# Editing an antibody Fv against a TilS substrate binding domain

The target was a TilS substrate binding domain protein from Pseudomonadota.

Target sequence: MALGLPPRIDGLQALSRPRQANALRHWLRQVHGTSASKAQLDELLDQLADCTTRGHHLHLKIGRGFVRRQGDTLEWHAA

Starting heavy (HC) and light (LC) chains, each numbered sequentially: VH: EVQLVESGGGLVQPGGSLRLSCAASGFTFSFYYMHWVRQAPGKGLEWVASIDPDDGSTYYADSVKGRFTISADTSKNTAYLQMNSLRAEDTAVYYCAREDFLLYGALDYWGQGTLVTVSS VL: DIQMTQSPSSLSASVGDRVTITCRASQSIYFALAWYQQKPGKAPKLLIYSADTLQSGVPSRFSGSRSGTDFTLTISSLQPEDFATYYCQQRFDVTATFGQGTKVEIK

Backbone model:
């Protein structure tokens, strides 16, 4: 199973928290040219830990835009 | 084309120091973790250290903690391994390698290696 | 630290044989395992990432699988160019532990 772009939530959850942080940071920079503050990233990691197989919604200001859950993946949209 | 070129290997006495360089080209250096992996003659691969150039985080194998320091200079697209208090068991070919997060942190490109010999 | 136990340490096989190499992780690492091939005098080459996904350009005779903490690399029909040493590596955590390697010799 590949992580994918946009990244799969279950793929991220299969990594340790520091590795999740790395993957998300690199995704945002490489694909969207944006970066999260430490506080924004910590909140995203906390909410990602709460994303189980249920339909938990995630919508969070990250960098100059927002990250949201779209089914099985995360997406980033500019503000 | 992605390229990684190690340099700085050589012969050094126990207790000595050596600095290795890994010059990178063909990709955006700050987007990727850089690793050092070593291989003693006739032995297997041993992970040594890694650095995230984005946030400056570093990680070390227990066998080298306190003696080795990994660093990166993004303006030069170069990673470094400062090796201090060298021991005979540090004798190895030292590879640098690039980590891609899309590949679950697998090391997709490797340099040719540079030989470090620690001997009296 | 996560330990990777690789077996066998060496094997000999004929061209055309099915070859199986295993790695066992000391704890769950989910899918975060890579396989590498190294030929004498050369740097390692990535074969498989995420336990079962072939890296671009790798022949389809190579495959990977996972059962719990046990991981398998299979070469379905061994070719002369497959003479090499194979390594697994965990990438679940920030440390990056390799197995000790398996040398494959072709008779």
């Amino acid at each position: 199973m590949a992580l994918g772009l946009p990244p799969r939530i279950d793929g991220l959850q299969a990594l340790s928290r520091p590795r999740q942080a790395n993957a998300l940071r690199h995704w945002l920079r490489q694909v969207h040219g944006t970066s999260a503050s430490k506080a924004q990233l910590d909140e995203l990691l906390d909410q990602l830990a709460d994303c189980t197989t249920r339909g938990h919604h995630l919508h969070l200001k990250i960098g100059r835009g927002f990250v949201r859950r779209q089914g099985d993946t995360l997406e980033w949209h500019a503000a | 084309e992605v390229q990684l070129v190690e340099s700085g290997g050589g012969l050094v006495q126990p207790g000595g120091s050596l600095r290795l360089s890994c010059a990178a080209s063909g990709f955006t250096f700050s987007f990727y973790y850089m690793h050092w992996v070593r291989q003693a003659p006739g032995k297997g691969l041993e992970w040594v250290a890694s650095i995230d150039p984005d946030d400056g985080s570093t990680y070390y194998a227990d066998s080298v903690k306190g003696r080795f320091t990994i660093s990166a200079d993004t303006s030069k697209n170069t990673a470094y391994l400062q090796m201090n208090s060298l021991r005979a068991e540090d004798t190895a070919v030292y590879y640098c390698a690039r980590e891609d997060f899309l590949l679950y942190g697998a090391l997709d490109y490797w340099g040719q290696g540079t030989l470090v010999t620690v001997s009296s | 630290d996560i330990q990777m136990t690789q077996s066998p340490s060496s094997l000999s096989a004929s061209v055309g044989d099915r070859v199986t190499i295993t790695c066992r992780a000391s704890q769950s690492i989910y899918f975060a395992l890579a396989w590498y091939q190294q030929k004498p005098g050369k740097a390692p080459k990535l074969l498989i990432y995420s336990a079962d996904t072939l890296q671009s350009g790798v022949p389809s005779r190579f495959s990977g699988s996972r059962s719990g903490t046990d991981f398998t690399l299979t070469i379905s029909s061994l070719q002369p160019e497959d003479f090499a040493t194979y390594y697994c590596q965990q990438r679940f955590d920030v440390t990056a532990t390799f197995g000790q390697g398996t040398k494959v010799e072709i008779k």

All structures and effects described here were computed, not measured in experiments.

## HC F31N + HC D52H

HC F31N + HC D52H was predicted to be very harmful. In the starting design, HC F31 in CDR-H1 had packed against target R29 and Q30, while HC D52 in CDR-H2 formed a salt bridge with target R25. The variant gave up both ring and carboxylate and had no reliable pose, so the start remained the incumbent, the best design so far.

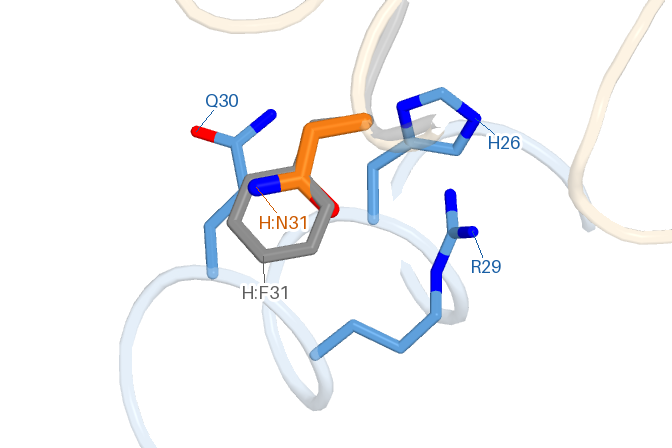
HC F31N is laid onto the earlier pose near target H26, R29 and Q30, with the old side chain gray, the new one orange and target residues blue. In every panel, a dashed line is a polar contact in that particular model; only those that persist from model to model count as bonds in the text.

## HC F31Y + HC Y32N + HC Y59M

The prediction for HC F31Y + HC Y32N + HC Y59M was harmful. HC Y32 had only grazed target H26 and Q30, and HC Y59 had no lasting contact. Although HC 31 stayed aromatic, the variant could not be placed with confidence, leaving the cause unclear.

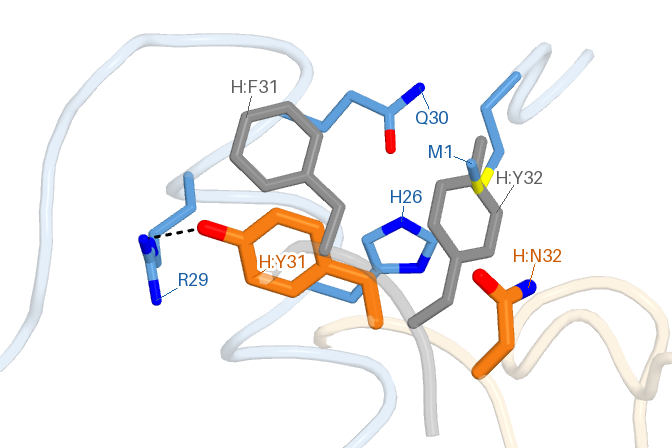
HC F31Y + HC Y32N is shown with target M1, H26, R29 and Q30.

## HC Y33N + HC Y104L + LC F31I

HC Y33N + HC Y104L + LC F31I was predicted to be very helpful and became the incumbent. Where the HC Y33 ring had rested on target N22 and H26, the smaller amide hydrogen-bonded to both. In CDR-H3, HC L104 still packed on target L3 and G11 but lost the tyrosine's hydrogen bond, while LC I31 only brushed target M1 and A14.

Nearby, HC D52 gained a hydrogen bond to target N22, and HC L102 a backbone bond to target L3. Smaller side chains may have allowed a closer fit, though no single edit could be credited.

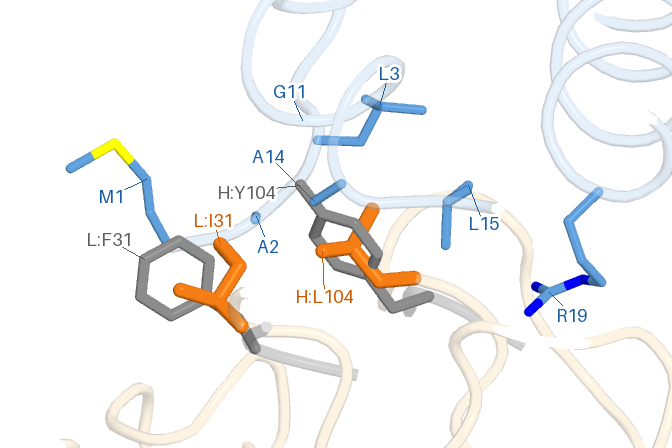
HC Y104L + LC F31I is shown with target M1, L3, G11, A14 and L15.

## HC L102F + LC Y30H

HC L102F + LC Y30H came out as very harmful in the prediction. HC F102 kept the leucine's backbone bond to target L3 and its packing on target G4 and L5. LC H30 lay against target A14 as the tyrosine had. These unchanged contacts did not explain the loss.

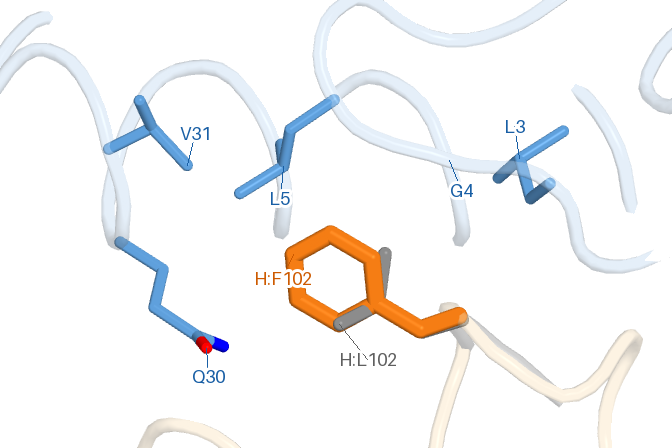
HC L102F is shown with target L3, G4 and L5.

## HC D55Y + HC F101L + HC L104D

A very harmful effect was predicted for HC D55Y + HC F101L + HC L104D. HC Y55 traded the salt bridge with target R25 for packing and a hydrogen bond to the target A36 backbone. HC L101 touched target N22 and H26, but no longer L3, A23 or W27. HC D104 bonded to the backbone of target A2 and L3, where leucine had packed on L3 and G11. The new polar bonds apparently could not replace the lost charge pair and nonpolar contacts.

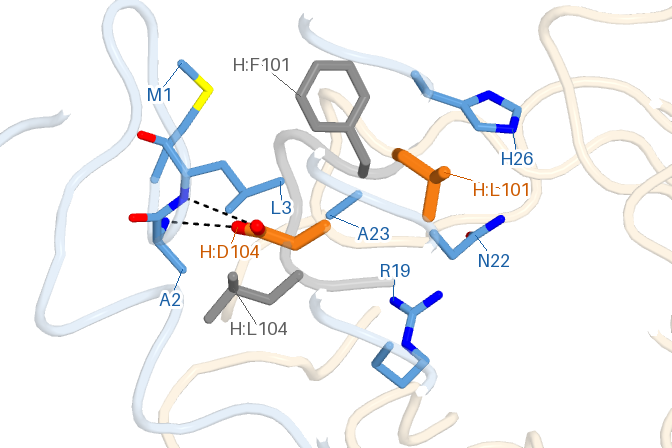
HC F101L + HC L104D is shown with target A2, L3, N22, A23 and H26.

## LC I31M + LC F92V + LC V94H

LC I31M + LC F92V + LC V94H was predicted to do great harm. In CDR-L3, LC V92 kept backbone bonding to target S16 but lost the ring's packing on target A14, L15 and S16. LC H94 barely reached target R19, whereas valine had packed on P18 and R19. LC M31 remained peripheral, so thinner CDR-L3 packing was a plausible cause.

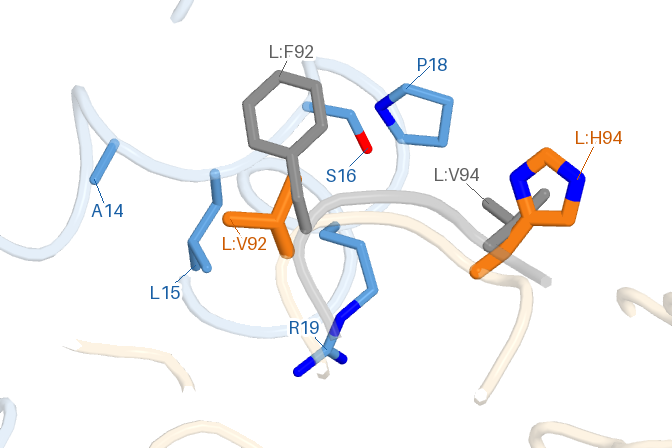
LC F92V + LC V94H is shown with target A14, L15, S16, P18 and R19.

## HC Y32W + HC F101S + LC V94T

HC Y32W + HC F101S + LC V94T was also predicted to be very harmful. HC W32 gained packing on target H26, and HC S101 hydrogen-bonded to target N22, but serine could not cover target L3, H26 and W27 as the ring had. LC T94 only skimmed target P18. The pose shifted, and HC N33 and HC D52 lost their bonds to target H26.

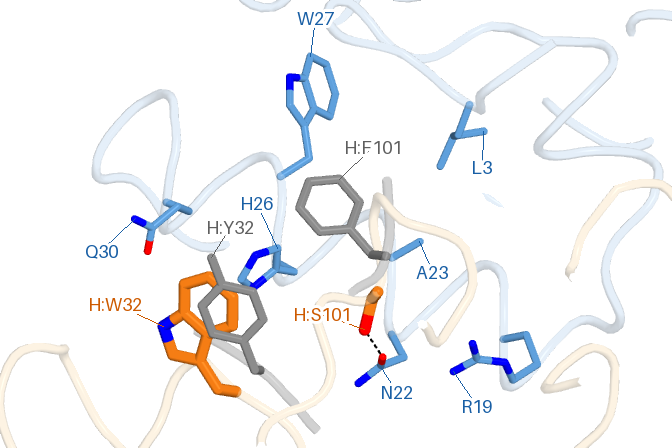
HC Y32W + HC F101S is shown with target L3, N22, A23, H26 and W27.

## HC S30T + LC R91H

HC S30T + LC R91H was predicted to be helpful, and both edits were carried forward. LC R91 had held a positive charge close to target R19. The largely neutral histidine kept the backbone hydrogen bond to that residue and probably relieved the repulsion. LC D93 gained a backbone bond to target R19, although HC D52 lost its salt bridge with target R25. HC 30 scarcely touched the target either way, but the edits were not tested apart.

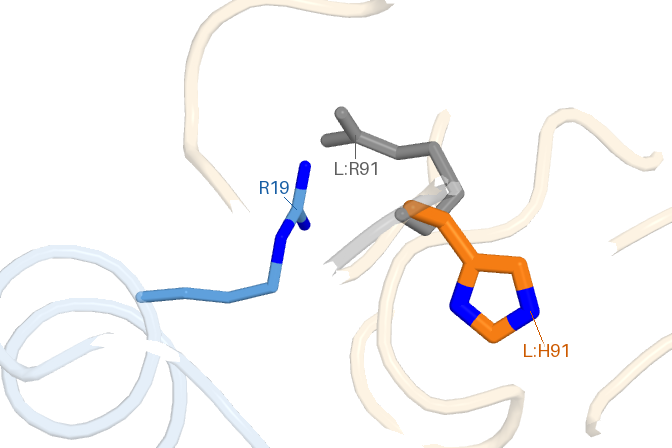
LC R91H is shown with target R19.

## HC Y32F + HC N33V + LC F92S

For HC Y32F + HC N33V + LC F92S, the predicted effect was very harmful. HC F32 stayed marginal, while HC V33 could not make the amide's hydrogen bonds to target N22 and H26. LC S92 added a bond to the target A14 backbone but gave up the ring's packing. Either loss could have mattered.

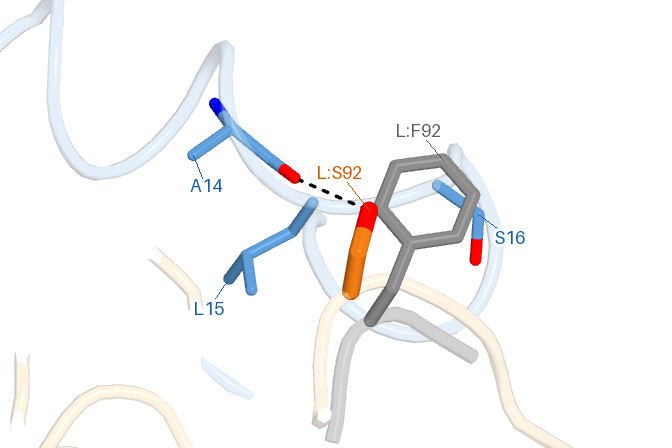
LC F92S is shown with target A14, L15 and S16.

## LC Y49W + LC F92K

LC Y49W + LC F92K was predicted to be strongly harmful. The framework residue LC 49 packed on target A2 with either ring. LC K92 retained its backbone bonds to target S16 but packed only on L15, suggesting that a flexible, charged chain was a poor substitute for a flat ring. HC N33 also lost its bond to target H26.

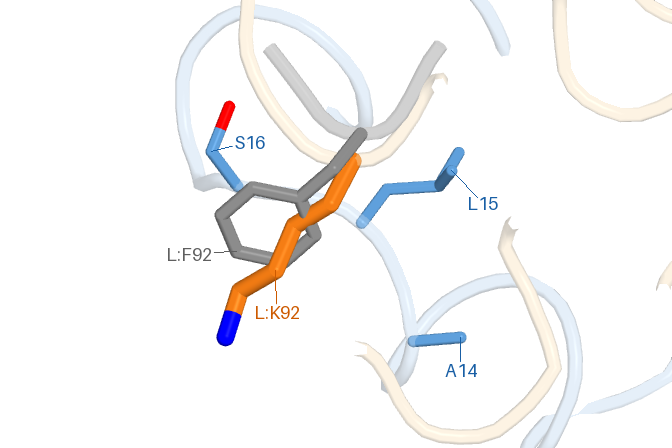
LC F92K is shown with target A14, L15 and S16.

## HC Y59R + HC F101N + HC L102S

The computation marked HC Y59R + HC F101N + HC L102S as very harmful. HC N101 hydrogen-bonded to target N22 and H26 but abandoned L3, L5 and W27. HC S102 lost its packing on target L5, and HC 59 stayed at the fringe. This hydrophobic patch seemed to need nonpolar bulk more than extra hydrogen bonds.

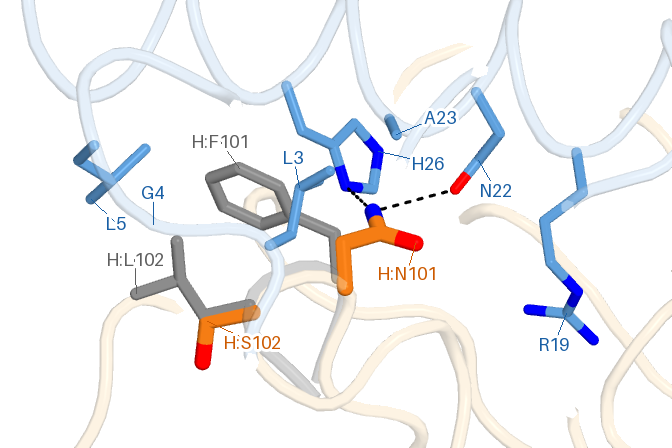
HC F101N + HC L102S is shown with target L3, L5, N22, A23 and H26.

## LC Y30N + LC V94L

LC Y30N + LC V94L was predicted to be helpful and replaced the incumbent. The longer LC L94 kept the packing on target P18 and R19 and also reached N22. LC N30 preserved the contact with target A14, which LC I31 now packed against too. The leucine's reach was a plausible benefit, though its effect was not isolated.

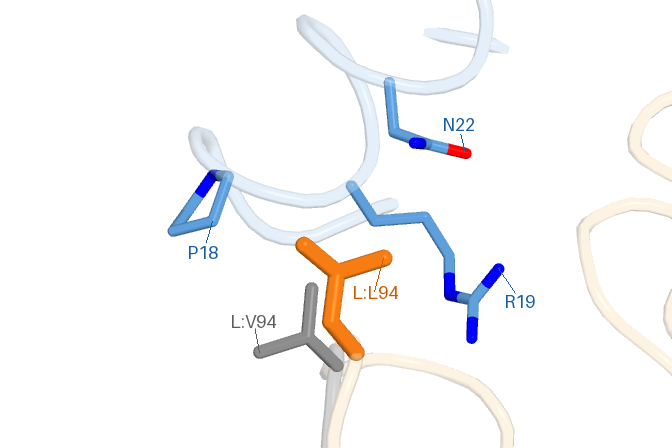
LC V94L is shown with target P18, R19 and N22.

## HC N33H + LC Y49R

HC N33H + LC Y49R was predicted to be very harmful. HC H33 kept the hydrogen bond to target N22 but not to H26, perhaps because its ring could not match the amide's geometry. LC R49 exchanged packing on target A2 for a bond to the target M1 backbone.

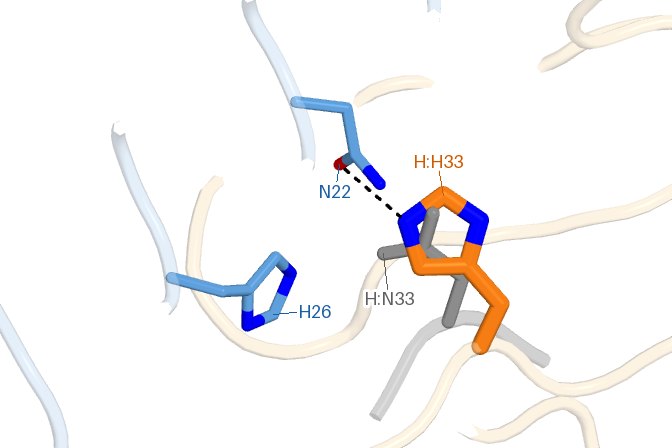
HC N33H is shown with target N22 and H26.

## HC N33R + HC D52Y

Great harm was predicted from HC N33R + HC D52Y. Both original residues had hydrogen-bonded to target N22 and H26. HC R33 hardly touched the target, and HC Y52 bonded only to target H26. Bulky side chains appeared ill suited to this compact polar network.

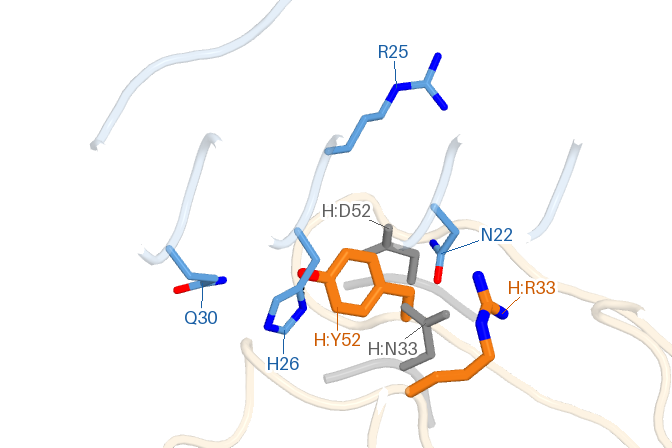
HC N33R + HC D52Y is shown with target N22, R25, H26 and Q30.

## HC D52Y + HC L104I + LC F92D

HC D52Y + HC L104I + LC F92D was predicted to be very harmful. It replaced the aspartate bonded to target N22 and H26, the leucine on target L3, G11 and L15, and the ring over target A14 to S16. No dependable pose emerged, so the new contacts were unknown.

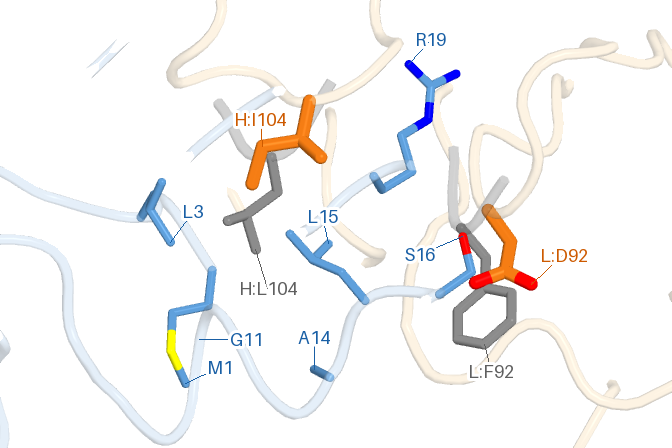
HC L104I + LC F92D is shown with target L3, G11, A14, L15 and S16.

## HC D54T + HC G105T

With HC D54T + HC G105T, the predicted outcome was very harmful. The neutral HC T54 still packed on target R29 but could not form the salt bridge. HC T105 added packing on target R19, yet HC D52 lost its bond to target H26. The missing charge or crowding at the former glycine could have been responsible.

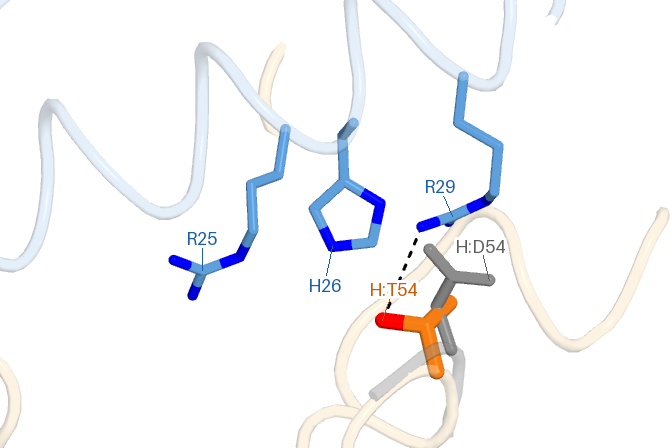
HC D54T is shown with target R25, H26 and R29.

## HC F31V + LC I31V

HC F31V + LC I31V was predicted to be strongly harmful. HC V31 kept the backbone bond to target H26 and the packing on Q30, while the shorter LC V31 drew back from target M1 and A14. Such modest changes only partly explained so large a drop.

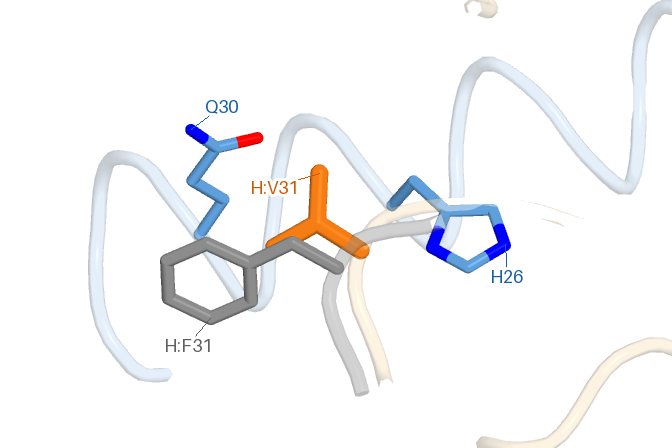
HC F31V is shown with target H26 and Q30.

## HC N33L + HC L102S

HC N33L + HC L102S was predicted to be very harmful. HC L33, similar to asparagine in size but nonpolar, lost the bonds to target N22 and H26. HC S102 held its backbone bond to target L3 but no longer packed on L5. Each site had apparently received the chemistry better suited to the other.

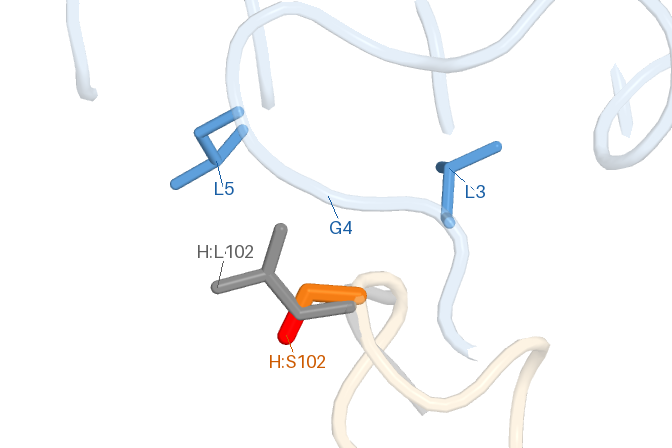
HC N33L's partner edit, HC L102S, is shown with target L3, G4 and L5.

## The final design and what the target wants

The best design carried HC S30T + HC Y33N + HC Y104L and LC Y30N + LC F31I + LC R91H + LC V94L. It was predicted to be far better than the start, with a confidently modelled interface.

Final sequences: VH: EVQLVESGGGLVQPGGSLRLSCAASGFTFTFYNMHWVRQAPGKGLEWVASIDPDDGSTYYADSVKGRFTISADTSKNTAYLQMNSLRAEDTAVYYCAREDFLLLGALDYWGQGTLVTVSS VL: DIQMTQSPSSLSASVGDRVTITCRASQSINIALAWYQQKPGKAPKLLIYSADTLQSGVPSRFSGSRSGTDFTLTISSLQPEDFATYYCQQHFDLTATFGQGTKVEIK

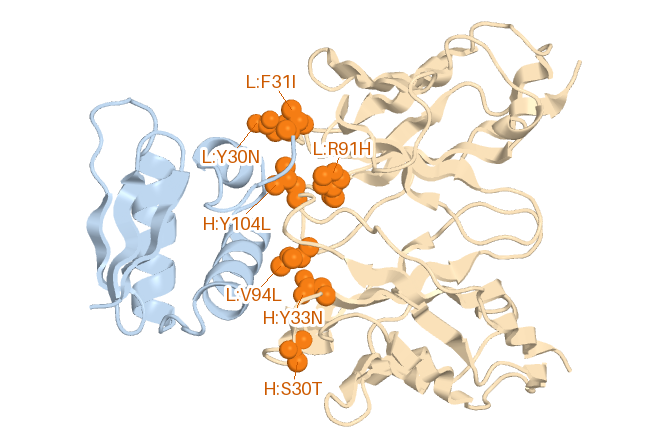
The final complex is shown with the target pale blue, the binder pale orange and the side chains that differ from the start as orange spheres.

Because edits always came in groups, preferences at single positions remained inferences. The predictions favored small polar residues, HC N33 and HC D52, facing target N22 and H26. They also favored designs that kept acidic HC D54, HC D55 and HC E99 opposite target R29, R25 and R19.

Elsewhere they favored nonpolar packing: HC F101 on target L3, A23, H26 and W27, leucines at HC 102 and HC 104 along the target's N-terminal stretch, and HC F31 on target Q30. On the light chain, that meant LC I31 on target M1 and A14, LC F92 over target A14 to S16, and LC L94 on target P18, R19 and N22.

The predictions argued against a positive charge at LC 91 beside target R19, bulky or nonpolar residues at HC 33, and giving up the rings at HC 101 or LC 92, even in exchange for new hydrogen bonds.